Scientist: A phenylalanine sits amid the strands of this site, on a fibronectin type III domain-containing protein from Ignavibacteria. Facing it is a 64-residue minibinder.

Target: MRILKYFFLVFFLLLLSNCSELIQTNGFSDDLNYRPNYPISETLQTPTLSFGIGIETGESFIHWTNVESVDFYELEKSYTEGFESSWLIFRGSEISFTEPGSLIRYYYRVRVIYNLSASKWSNIVHN

Starting binder: GKERFVVYVKDGDYREYTEFNSLEDAIKFIMDTYGVKRSEIVPDKETGAVYKEGDLRIFLYKFI

This is the structural model for those sequences.
Amino acid sequence: MRILKYFFLVFFLLLLSNCSELIQTNGFSDDLNYRPNYPISETLQTPTLSFGIGIETGESFIHWTNVESVDFYELEKSYTEGFESSWLIFRGSEISFTEPGSLIRYYYRVRVIYNLSASKWSNIVHN
Amino acid sequence: GKERFVVYVKDGDYREYTEFNSLEDAIKFIMDTYGVKRSEIVPDKETGAVYKEGDLRIFLYKFI
Repeated sequence: MRILKYFFLVFFLLLLSNCSELIQTNGFSDDLNYRPNYPISETLQTPTLSFGIGIETGESFIHWTNVESVDFYELEKSYTEGFESSWLIFRGSEISFTEPGSLIRYYYRVRVIYNLSASKWSNIVHN
Repeated sequence: GKERFVVYVKDGDYREYTEFNSLEDAIKFIMDTYGVKRSEIVPDKETGAVYKEGDLRIFLYKFI
């Protein structure tokens, strides 16, 4: 069999491997840098966000109200209340997130993703 | 009081959040519900849990 046939076969198998890495279900991804543009749905319920601290443990506790129609939540963190510079810190189905406590002021907001649409952002809380 | 506390319970796939108006009521809930002595409710800095038994993890938070 010619060496050129092996090159095409190997290249094709590599393409299949790369394609399988891009498979996502219901828009979910564990890559927090993956941020598709979701259209806003005015009918999706927006969670209510609360901030707390671990008793004597001091960790930050970010918790929100459960939403019935949800594929996952997206929790965003920012140095600024206007979220001009922000990043995602959680994507998943739980209704809380914890991280080490900080003396730096951070702001948090959460939204629902359902059927590839996003709710409005929640109220903003801070440490 | 105006203070709000949460007992968060994880037990395998089970998750439960219960709110209280005082730390005393939150601790009493843990003791009464899980048969735990007050002396066994001890914060673990590494995990954040205040009680652990098998798959059971109990956490205690205060909203601010």

How do they meet?

Colleague: Every structure and binding outcome here is a model's prediction, not a measurement. The binder's fourth strand forms backbone hydrogen bonds with target F51, I53 and I55. That phenylalanine, target F61, touches binder V6, Y17, Y61 and F63. Each mutant is compared with the incumbent, the best design so far.

Scientist: Binder K62 hydrogen-bonds to target I53 through its backbone. What does K62→L do?

Colleague: It is predicted to be harmless, and the starting design remains the incumbent. Leucine keeps that bond and touches target I55. Elsewhere, binder Y8 and F63 gain contacts, while V6, R15 and Y61 lose some, so the changes may cancel.

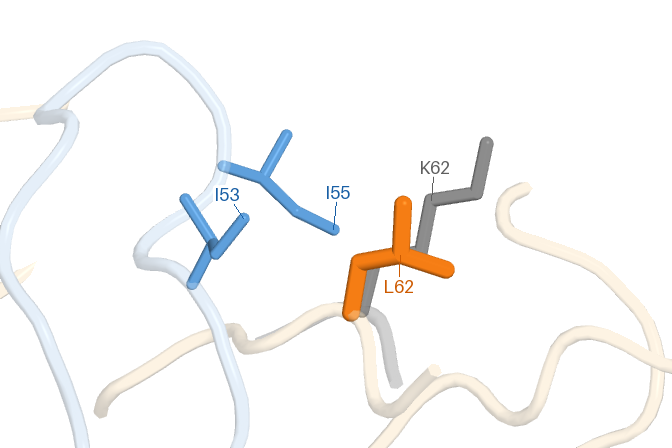
K62→L near target I53 and I55, with the old side chain gray, the new one orange and target residues blue. These views use one predicted model apiece and draw its polar contacts as dashes; the discussion ignores those that don't recur across predictions.

Scientist: And K62→A, at the same position opposite target I53?

Colleague: The modelled interaction gets weaker. Alanine also keeps the bond and touches target I55, so the contacts don't explain the loss. Perhaps it is too small, or less suited to a strand.

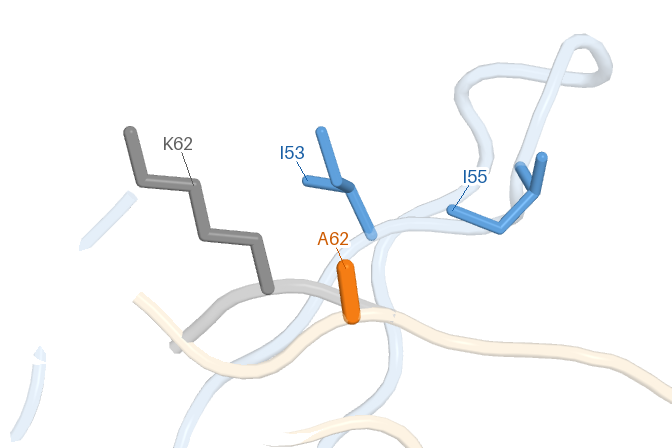
K62→A near target I53 and I55.

Scientist: Binder R15 makes a salt bridge with target E94. What about R15→Y?

Colleague: That substitution is predicted to be harmful. Tyrosine finds no lasting contact with the target, and the lost charge pairing is the likely cost.

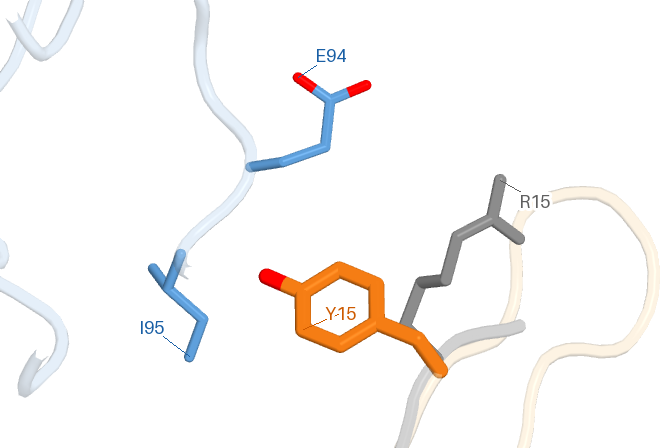
R15→Y near target E94 and I95.

Scientist: Suppose the partner of target E94 changes by R15→F instead?

Colleague: This also weakens the modelled interaction. Phenylalanine makes no stable contact either, suggesting that an uncharged ring cannot replace arginine beside this acidic residue.

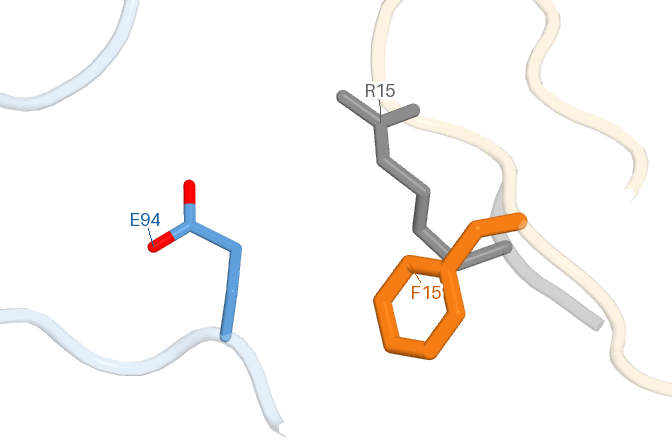
R15→F near target E94.

Scientist: Binder P43, in a loop, rests against target E56. How does P43→E fare?

Colleague: The prediction is that it's harmful. Glutamate touches target E56 and T57, but brings its negative charge close to that of E56, and the binder's R15 salt bridge disappears. Repulsion is a plausible cause.

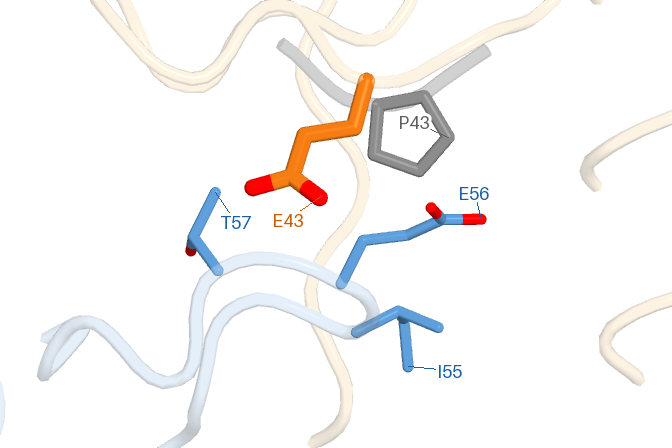
P43→E near target I55, E56 and T57.

Scientist: Binder L60 lies against target I55 and shares a backbone hydrogen bond with it. What happens with L60→F?

Colleague: The mutant has a weaker modelled interaction. Both the bond and the packing persist, leaving no clear explanation, though the ring may fit less comfortably.

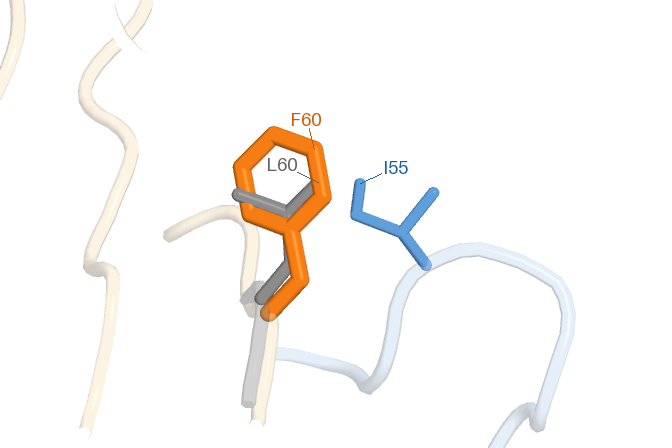
L60→F near target I55.

Scientist: Binder Y61 touches target I53, G54, E59, F61 and T98. What is predicted for Y61→E?

Colleague: It is predicted to be very harmful, and the binder can no longer be placed reliably. There are no new contacts to trust, but removing the ring and putting an acid near target E59 probably both count against it.

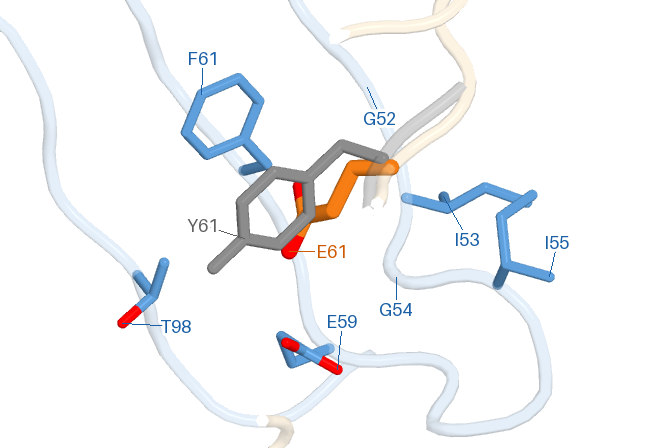
Y61→E laid onto the earlier pose, near target I53, G54, E59, F61 and T98.

Scientist: Binder G48, in a loop, only grazes target T57 and E59. And G48→K?

Colleague: The modelled interaction gets much stronger, and this mutant becomes the incumbent. Lysine lies against both residues, and binder P43 now reaches target T57. The long side chain probably fills space that glycine left empty. Its positive charge may also suit the acidic surroundings, although no salt bridge appears.

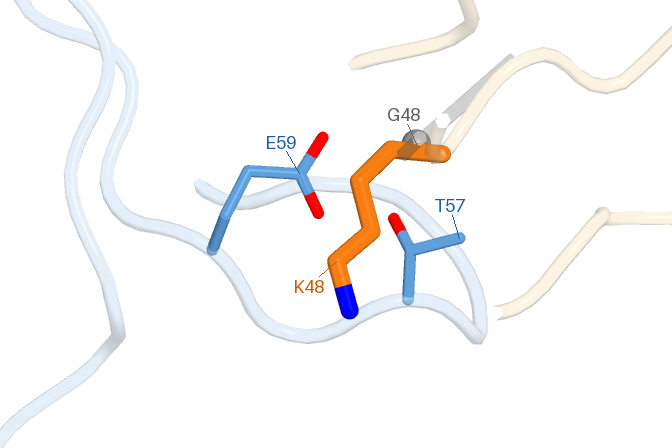
G48→K near target T57 and E59.

Scientist: With K48 in place, take binder Y61 again, over target I53, G54, E59, F61 and T98. What about Y61→W?

Colleague: Here the modelled interaction gets much weaker, so tyrosine stays. Tryptophan reaches the same residues and even hydrogen-bonds to target E59, so the contacts don't account for it. With glutamate also faring badly, I infer that the spot suits tyrosine's particular size and shape.

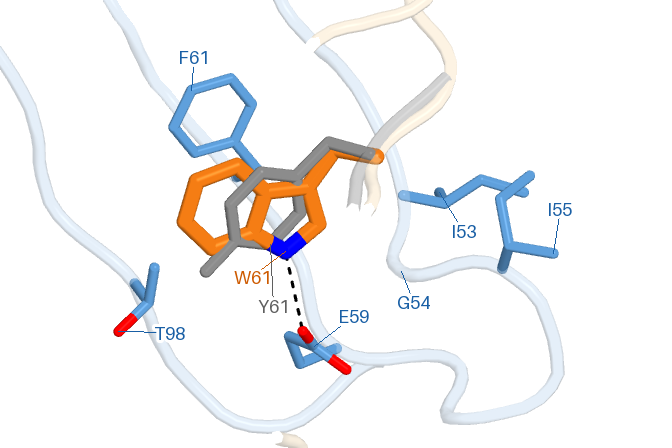
Y61→W near target I53, G54, E59, F61 and T98.

Scientist: Binder V6, on the first strand, contacts target F61. What does V6→L bring?

Colleague: It is predicted to be helpful, and joins K48 in the incumbent. Leucine keeps target F61 and extends to H63, while binder P43 loses target T57. The longer hydrophobic side chain likely covers the two rings better.

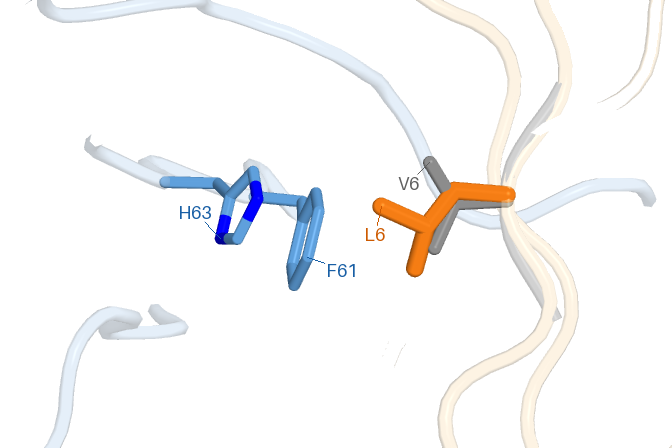
V6→L near target F61 and H63.

Scientist: Binder K62 now touches target I55 as well as bonding to I53. How about K62→V?

Colleague: The modelled interaction is about unchanged, so lysine stays. Valine keeps the backbone bond and meets both isoleucines, while binder I64 loses target I53. Since lysine, leucine and valine all serve and alanine falls short, some bulk seems to matter more than charge.

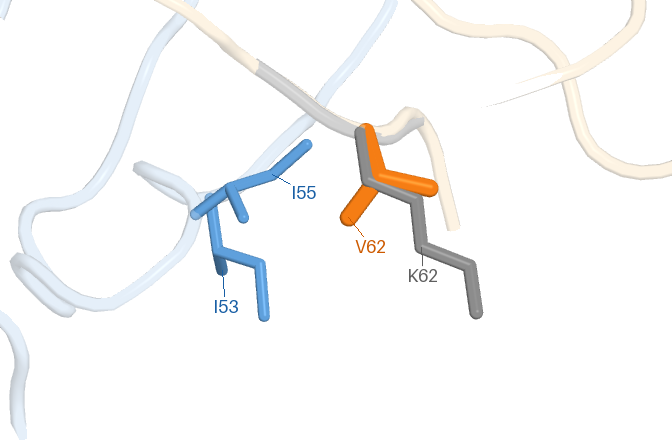
K62→V near target I53 and I55.

Scientist: Binder I64 sits against target F51 and I53, with a backbone bond to F51. What of I64→L?

Colleague: That is predicted to be harmless, without displacing the incumbent. Leucine preserves the same contacts, so either hydrophobic shape appears to fit.

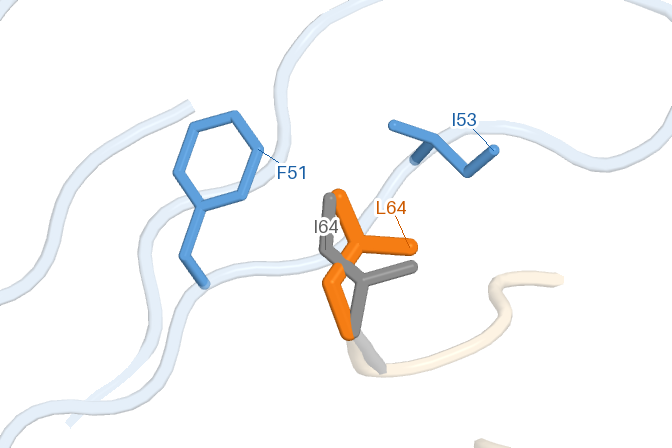
I64→L near target F51 and I53.

Scientist: Binder K45 is a loop residue with no persistent target contact. What follows from K45→E?

Colleague: Little changes in the modelled interaction, and the incumbent stands. Glutamate makes no lasting contact either. Unlike the acid at binder position 43, it presumably stays clear of the target's charges.

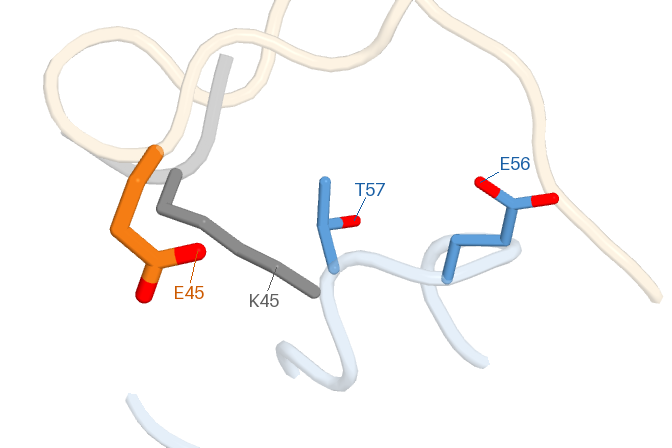
K45→E near target E56 and T57.

Scientist: Binder Y17 touches target H63, I95 and S96, and hydrogen-bonds to S96. What about Y17→Q?

Colleague: The modelled interaction weakens, so the substitution is dropped. Glutamine hydrogen-bonds to target H63 and still touches I95, but loses S96. Its new bond apparently cannot replace the ring's broad surface and the original bond.

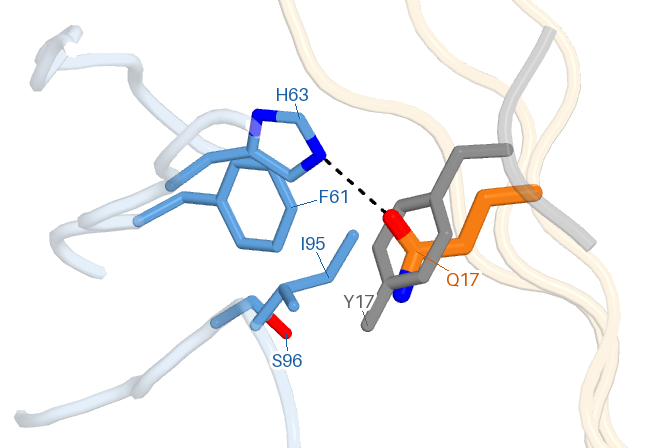
Y17→Q near target F61, H63, I95 and S96.

Scientist: Binder Y8, on the first strand, just brushes target S96. How does Y8→L do?

Colleague: The substitution is predicted to be helpful, and it enters the incumbent. Leucine itself only skims target F61 and S96, but the bridge from binder R15 to target E94, which had lapsed, is back. The benefit may be indirect, with a smaller side chain letting its neighbours settle.

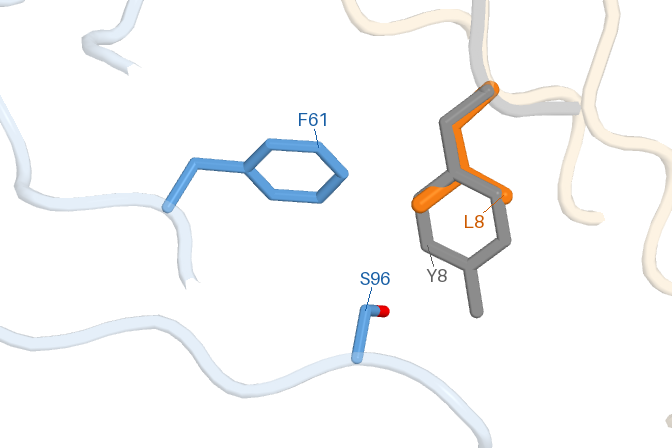
Y8→L near target F61 and S96.

Scientist: Binder E24, on the helix, has no regular contact with the target. And E24→K?

Colleague: It is predicted to be harmless but brings no gain, so it isn't kept. Lysine makes no lasting contact, and the position is probably too distant for its charge to matter.

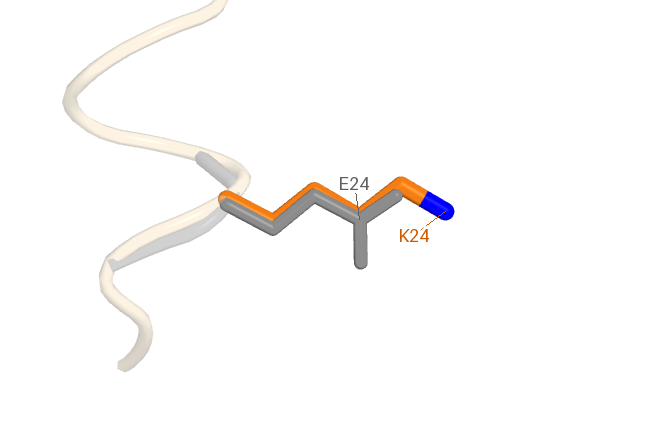
E24→K, with no target residue close enough to be drawn.

Scientist: Which design comes out best overall?

Colleague: The one carrying G48→K, V6→L and Y8→L. Its modelled interaction is much stronger than the starting design's, and its interface is predicted with confidence.

Final binder: GKERFLVLVKDGDYREYTEFNSLEDAIKFIMDTYGVKRSEIVPDKETKAVYKEGDLRIFLYKFI

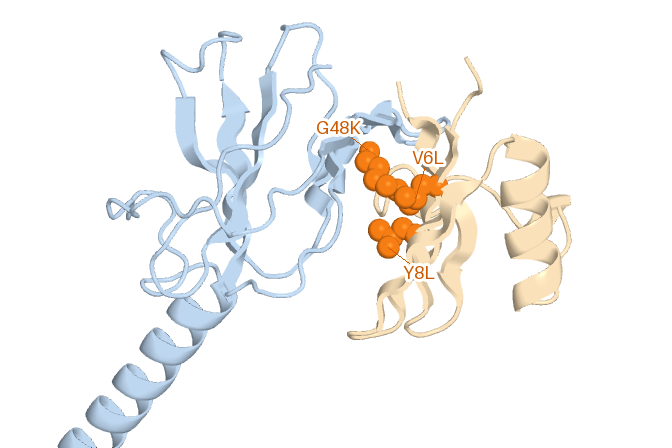
The whole final complex, target pale blue and binder pale orange, with the side chains that differ from the start as orange spheres.

Scientist: So what does this target want from a binder?

Colleague: The predictions favor a strand, binder positions 60 to 64, paired through its backbone with target F51, I53 and I55. Along it, they favor leucine at 60, tyrosine at 61, something larger than alanine at 62, and isoleucine or leucine at 64. Binder F5 and F63 also contact the target, but are untested.

Around target F61, H63 and S96, they favor leucine at binder positions 6 and 8 and tyrosine at 17. Near the acidic residues, they favor binder R15 opposite target E94, and binder K48 against target T57 and E59.

On the binder, they disfavor an acid at 43 or 61, larger rings at 60 or 61, aromatic replacements for R15, and glutamine at 17. Reversing the charge at 24 or 45 makes little predicted difference.